# Fitting a nanobody to a bacterial copper-binding protein

This site on a copper-binding protein from Pseudomonadota posed a mixed chemical problem. Flexible methionines and other nonpolar side chains lay among lysines, threonines and exposed backbone, so a binder had to cover greasy surface without leaving polar groups unpaired. Structures and outcomes alike were computed, with every judgment of binding drawn from a predicted interface.

Target sequence: MDMKPSTQASQAAKPVTAEIKKIDLQAGKVTLKHGPIENLGMPAMTMAFPVKDAGSLKSFKEGDPVNAVFGQASGTATVPELRRR

Starting nanobody sequence: DVQLVESGGGLVQAGGSLRLSCAASGFTSSDYNDYWGRQAPGKGREWVSGINDGGSETYYADSVKGRFTISRDNAKNTLYLQMNNLKPEDTALYYCARHNLNNITELYWGQGTQVTVSS

All swaps were made in the nanobody, whose binding loops are CDR1, CDR2 and CDR3. Each round began from the best design so far, called the reference.

## CDR2 and the flank of CDR3

Round 1 swapped threonine 58 to valine in CDR2 and threonine 105 to valine in CDR3. The former had grazed target Thr46, the latter target Leu40, Gly71 and Gln72. In predicted binding, the pair was neither a gain nor a loss, and the reference stayed. Val58 had no lasting contact and Val105 only glancing ones, suggesting that the added nonpolar surface was hardly buried.

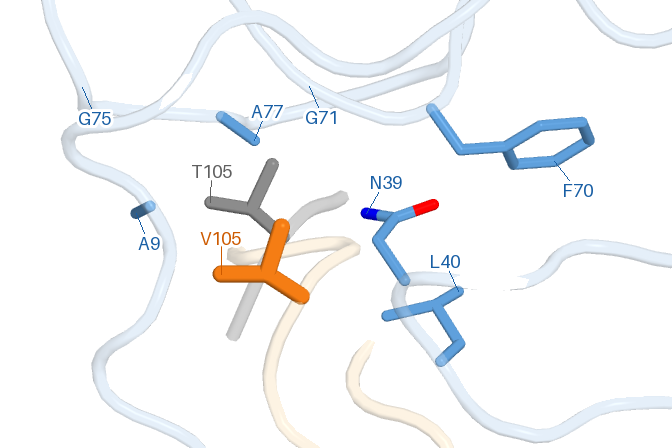
Threonine 105 to valine, with the old side chain gray, the new one orange, and target residues including Leu40 and Phe70 blue. Here and below, any dashes link polar atoms that lie close in one sampled model; the text goes by what most predictions agree on, which may be fewer bonds.

Round 2 changed glycine 50 to arginine in CDR2 and leucine 107 to tyrosine in CDR3, positions that had brushed target Met47 and Leu40, respectively. The computed verdict was strongly destabilizing for binding. No reliable pose emerged. Arginine may not have fitted in glycine's space, though neither swap was tested alone.

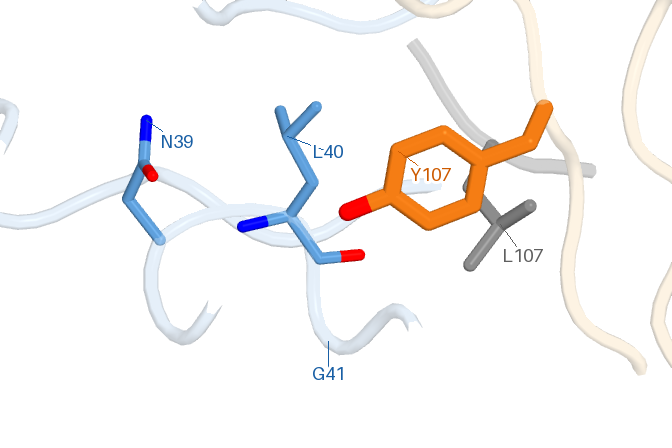
Leucine 107 to tyrosine beside target Asn39, Leu40 and Gly41.

## Around the methionine patch

Round 3 swapped tyrosine 35 to alanine in CDR1 and asparagine 103 to valine in CDR3. The tyrosine had rested on target Met42 and Met45, while the asparagine skimmed target Thr76 through Thr78. The variant was predicted to perform worse than the reference. Its placement was uncertain, but removing an aromatic cover from the methionines was a plausible cost.

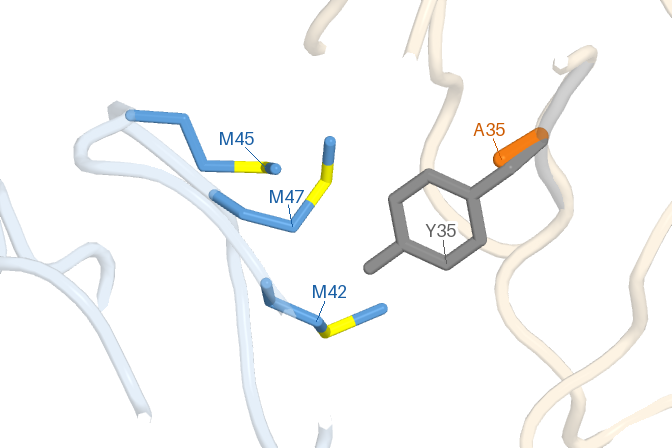
Tyrosine 35 to alanine, overlaid on the earlier pose, with target Met42, Met45 and Met47.

Round 4 changed asparagine 52 to serine in CDR2 and threonine 105 to lysine. Asn52 had leaned on target Ala48, and Thr105 had lightly met target Leu40, Gly71 and Gln72. In modelled binding this was an improvement, and both swaps entered the reference.

Ser52 held no steady contact and Lys105 only grazed target Gln72, but the pose shifted. Binder Tyr35 traded target Met42 for Pro43, and framework Trp47 gained target Met45 and Thr46. Binder Glu57 and Tyr59 lost their packing on target Thr31 and Met45, respectively. The benefit probably came from this reseating.

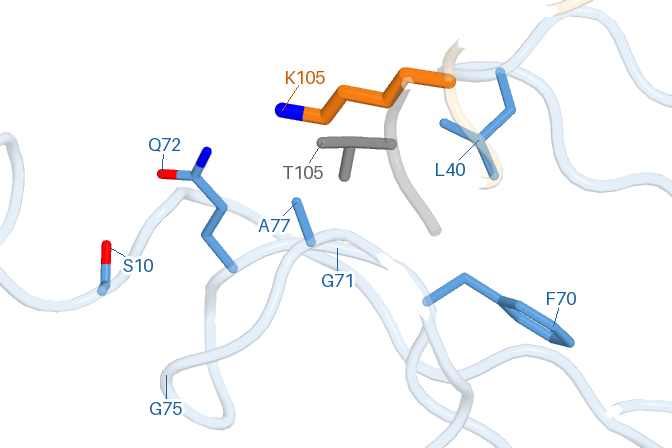
Threonine 105 to lysine near target Leu40, Phe70 and Gln72.

Round 5 swapped tyrosine 35 to glutamate and, in CDR2, isoleucine 51 to phenylalanine. Tyr35 had covered target Pro43 and Met45, while Ile51 scarcely reached target Met47. The prediction was a large loss of binding. In a shifted pose, Glu35 only brushed Met45 and Phe51 found no partner. Binder Trp47 and Tyr59 lost contacts, although binder Asp62 gained a salt bridge to target Lys33. A carboxylate likely suited this nonpolar patch poorly.

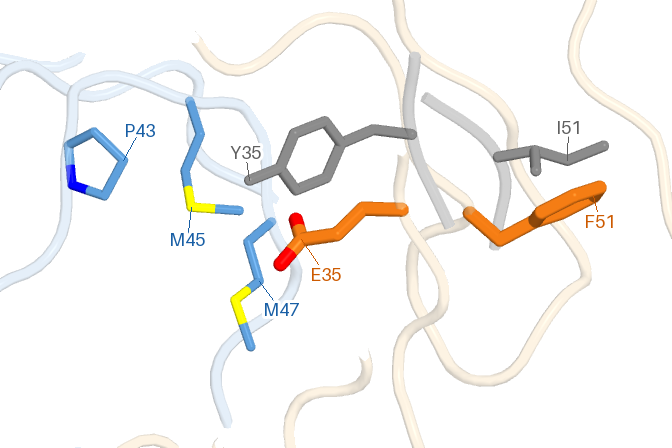
Tyrosine 35 to glutamate and isoleucine 51 to phenylalanine, with target Pro43, Met45 and Met47.

## CDR3 and neighboring positions

Round 6 changed aspartate 34 to serine in CDR1 and leucine 101 to isoleucine in CDR3. Asp34 had grazed target Met47, and Leu101 had lain against target Pro50. The variant was expected to bind worse than the reference. The nanobody sat differently, with Ser34 disengaged and Ile101 hydrogen-bonded to target Ala48, backbone to backbone. Either swap could have altered loop shape.

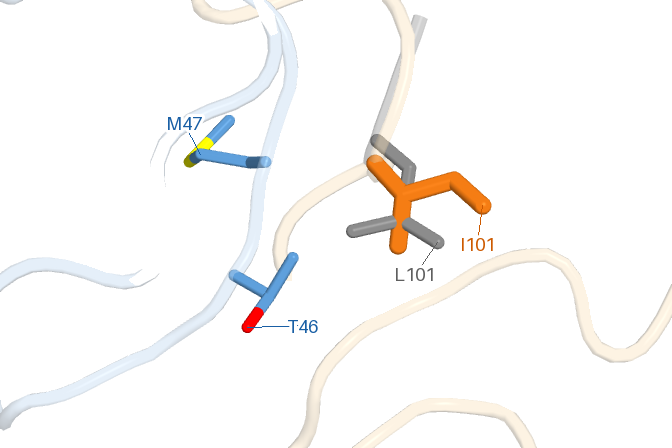
Leucine 101 to isoleucine near target Thr46 and Met47, with the old binder laid onto the new pose.

Round 7 swapped only asparagine 102 to histidine, where there had been a backbone hydrogen bond to target Thr78. For predicted binding this was a step forward, and it became the reference. His102 had no persistent contact, and binder Ile104 lost its packing against Thr78. The contacts did not explain the gain.

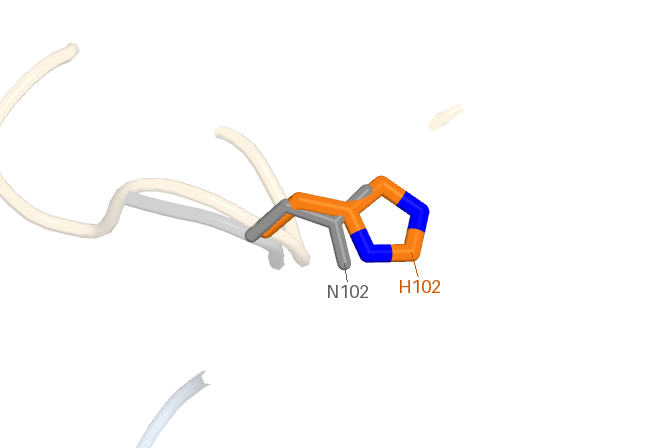
Asparagine 102 to histidine, with the old binder laid onto the new pose and no target residue near enough to draw.

Round 8 changed histidine 99 to phenylalanine and leucine 101 to proline. His99 had pressed against target Met42 and Phe49, and Leu101 against target Pro50. The computed verdict was stabilizing for binding, and both swaps were carried forward.

Phe99 kept both partners and added target Met47, while Pro101 stayed on Pro50. Binder His102 now met Pro50 too and paired its backbone with target Thr78, though binder Ile104 left Met42. Phenylalanine probably suited the methionines better than a polar ring, and proline may have stiffened the loop, but their contributions were not separated.

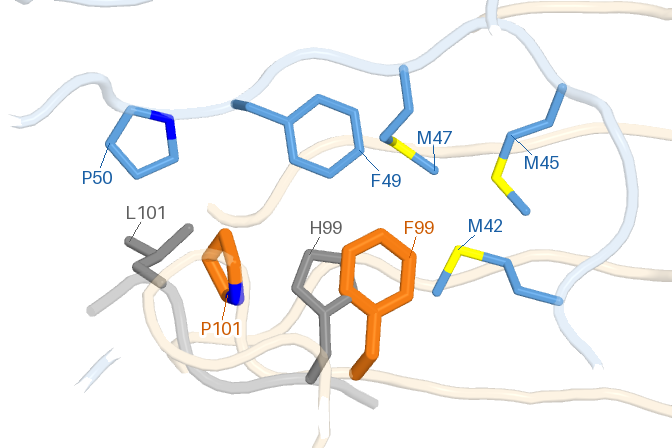
Histidine 99 to phenylalanine and leucine 101 to proline, with target Met42, Met47, Phe49 and Pro50.

Round 9 swapped asparagine 33 to phenylalanine in CDR1 and histidine 102 to tyrosine. Asn33 had touched target Met47 and hydrogen-bonded to the backbone of target Ala48, while His102 held target Pro50 and Thr78. The variant was predicted to perform far worse than the reference. Phe33 lay against Met47 and Ala48, and Tyr102 against Pro50, but both hydrogen bonds disappeared. Ring packing apparently could not replace them.

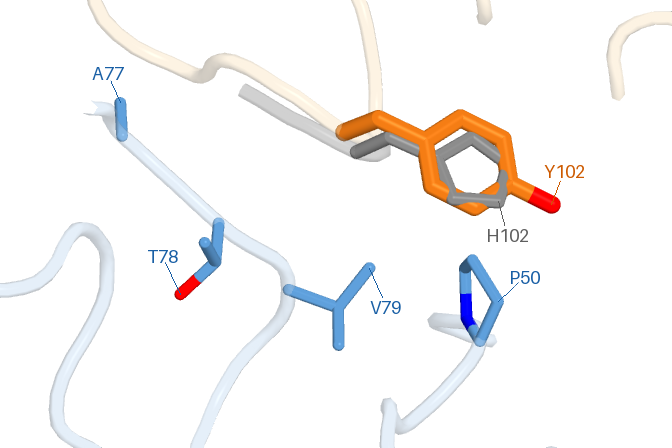
Histidine 102 to tyrosine beside target Pro50 and Thr78.

Round 10 changed histidine 102 to proline and isoleucine 104 to leucine. His102 had engaged target Pro50 and Thr78, and Ile104 had nestled among target Leu40, Phe49 and Phe70. In modelled binding this was a large step backward. Pro102, lacking an amide hydrogen, made no backbone bond, and Leu104 exchanged Phe49 for Thr78. Either loss could have mattered.

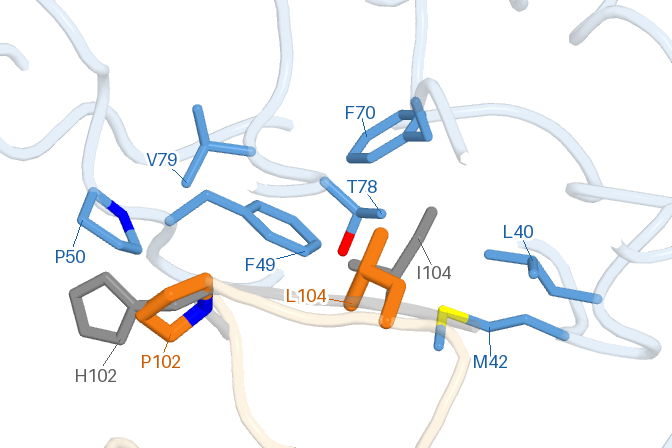
Histidine 102 to proline and isoleucine 104 to leucine, with target Leu40, Phe49, Phe70 and Thr78.

Round 11 swapped isoleucine 51 to tyrosine, at the edge of target Met47, and isoleucine 104 to lysine, against target Leu40, Phe49 and Phe70. The pair was computed to be strongly destabilizing for binding. Tyr51 remained peripheral, Lys104 only skimmed target Gln72 and Ala77, and binder His102 lost its backbone bond. The nonpolar cluster probably disfavored a charge.

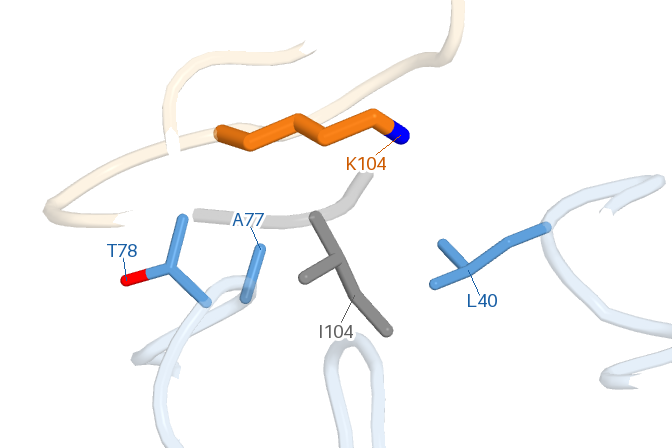
Isoleucine 104 to lysine near target Leu40, Ala77 and Thr78, with the old binder laid onto the new pose.

Round 12 changed glycine 50 to tyrosine and isoleucine 104 to tryptophan. Gly50 had just reached target Met47, and Ile104 had occupied the same nonpolar cluster. The variant was expected to bind far worse than the reference. It could not be placed confidently, perhaps because one or both rings were too bulky.

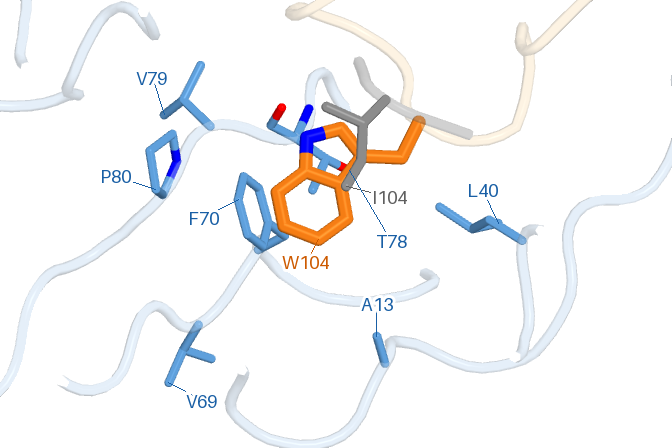
Isoleucine 104 to tryptophan, overlaid on the earlier pose, with target Leu40, Phe70 and Val79.

## Aromatic contacts and the rim

Round 13 swapped tyrosine 59 to lysine in CDR2 and asparagine 103 to glutamine. Tyr59 had spanned target Thr31, Thr46 and Met47, and Asn103 had rested on target Ala77. In predicted binding this was a major setback. No dependable pose resulted, leaving the loss of tyrosine's broad face as a tentative explanation.

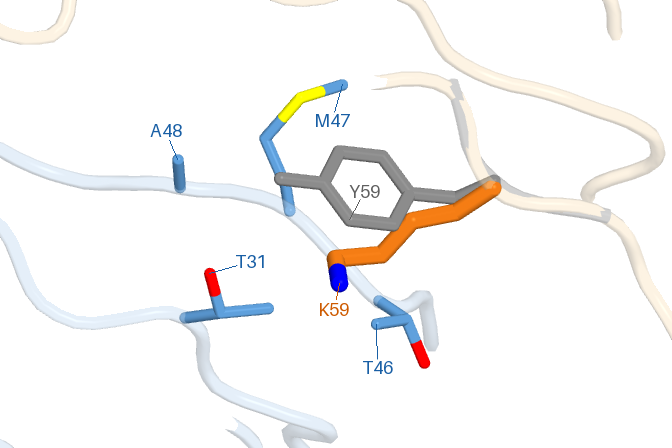
Tyrosine 59 to lysine, overlaid on the earlier pose, with target Thr31, Thr46 and Met47.

Round 14 changed tyrosine 35 to phenylalanine and phenylalanine 99 to methionine. The former had covered target Pro43 and Met45, the latter target Met42, Met47 and Phe49. The modelled verdict was severely destabilizing for binding, and the pose was unresolved. Although both swaps looked mild, the hydroxyl at 35, the rigid ring at 99, or both seemed to matter.

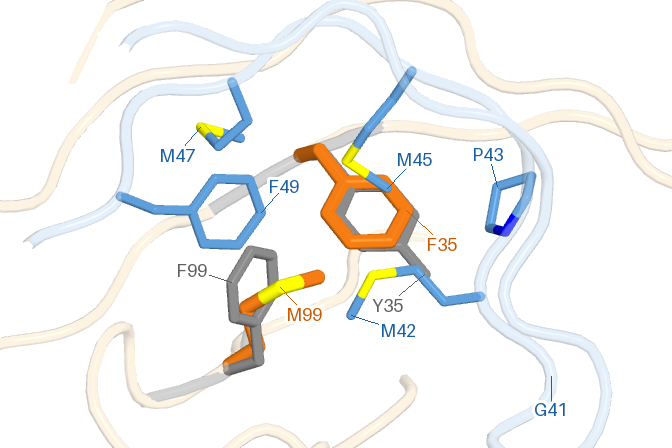
Tyrosine 35 to phenylalanine and phenylalanine 99 to methionine, overlaid on the earlier pose, with target Met42, Met45 and Met47.

Round 15 swapped glutamate 57 to tryptophan in CDR2 and leucine 107 to valine. Glu57 had formed a salt bridge with target Lys22, and Leu107 had contacted target Leu40 and Met42. The variant was predicted to fare far worse than the reference. No trustworthy pose appeared, but tryptophan could not supply the charge, and valine may have been too short.

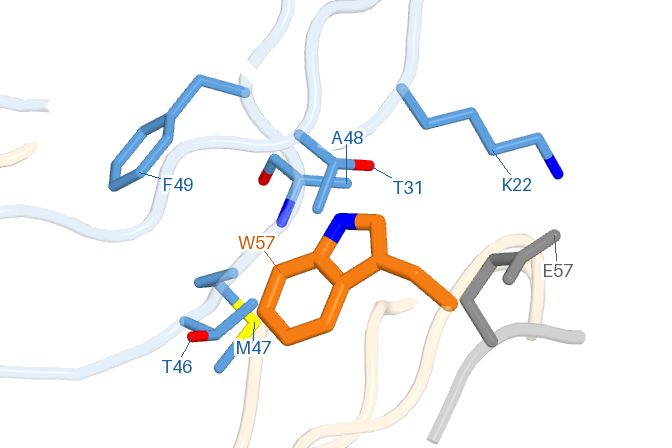
Glutamate 57 to tryptophan, overlaid on the earlier pose, near target Lys22 and Thr31.

Round 16 changed leucine 107 to histidine and tyrosine 108 to arginine. Leu107 had lain on target Leu40 and Met42, whereas Tyr108 had no regular partner. Computed binding was about level, so the reference stood. His107 retained Met42 and hydrogen-bonded to the Leu40 backbone, possibly offsetting lost packing. Arg108 stayed unengaged.

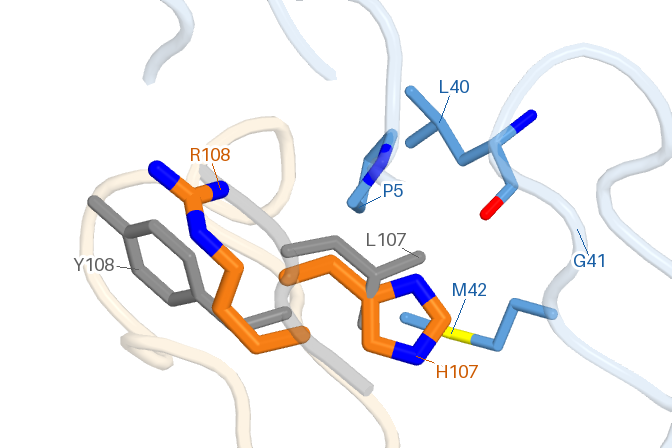
Leucine 107 to histidine and tyrosine 108 to arginine near target Leu40, Gly41 and Met42.

## Along the target's backbone

Round 17 swapped asparagine 33 to tyrosine and histidine 102 to asparagine. Asn33 had held target Met47 and Ala48, and His102 target Pro50 and Thr78. The predicted verdict was sharply weaker binding. Tyr33 kept only Met47, Asn102 kept only the Thr78 bond, and binder Glu57 lost its salt bridge. The missing Ala48 hydrogen bond again seemed a likely contributor.

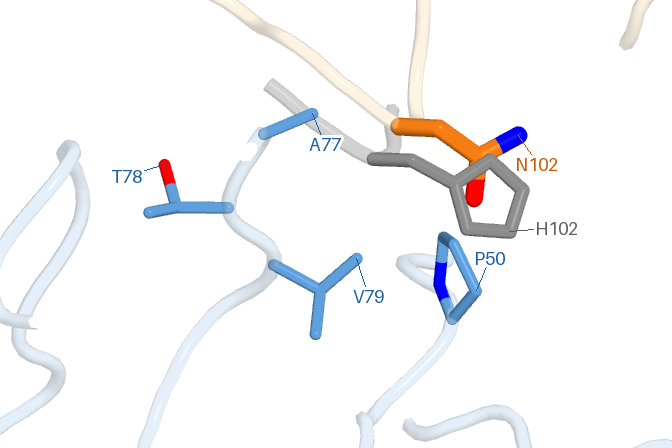
Histidine 102 to asparagine beside target Pro50 and Thr78.

Round 18 changed asparagine 33 to methionine alone, at the contact with target Met47 and Ala48. The variant was modelled as binding far worse than the reference. Met33 still met Met47 but lacked the Ala48 bond, while binder His102 lost its bond to target Thr78 and binder Ile104 left target Phe49. The small polar asparagine probably helped align the wider interface.

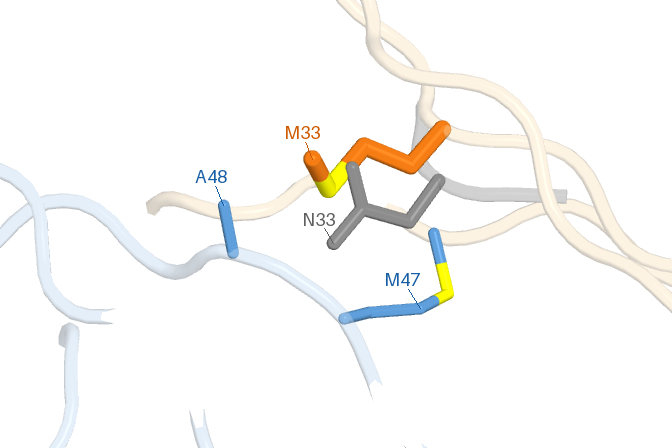
Asparagine 33 to methionine with target Met47 and Ala48.

## The whole interface

The best design came from round 8 and carried Ser52, Phe99, Pro101, His102 and Lys105. It was predicted to bind far better than the start, with moderate confidence in its interface.

Final sequence: DVQLVESGGGLVQAGGSLRLSCAASGFTSSDYNDYWGRQAPGKGREWVSGISDGGSETYYADSVKGRFTISRDNAKNTLYLQMNNLKPEDTALYYCARFNPHNIKELYWGQGTQVTVSS

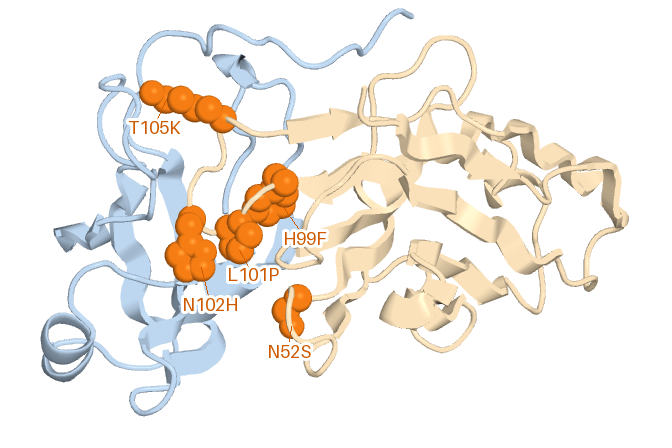
The final complex, with the target pale blue, the binder pale orange, and side chains that differ from the start as orange spheres.

The predictions favored aromatic binder residues over the target's methionine-rich stretch: Tyr35, Trp47, Tyr59 and Phe99. They also favored a compact, nonpolar Ile104 against target Leu40, Phe49 and Phe70, and Pro101 with His102 beside target Pro50. Polar anchors surrounded this packing, with binder Asn33 and His102 bonded to the target backbone at Ala48 and Thr78, and binder Asp53 and Glu57 paired with target Lys29 and Lys22.

Binder positions 58, 105 and 108 appeared more tolerant, and 107 accepted histidine. The clearest thing to avoid was a large nonpolar replacement for Asn33. With less certainty, because the swaps came in pairs, the predictions also disfavored bulk at 50, charge at 35, 59 or 104, and loss of the ring at 99 or the acid at 57.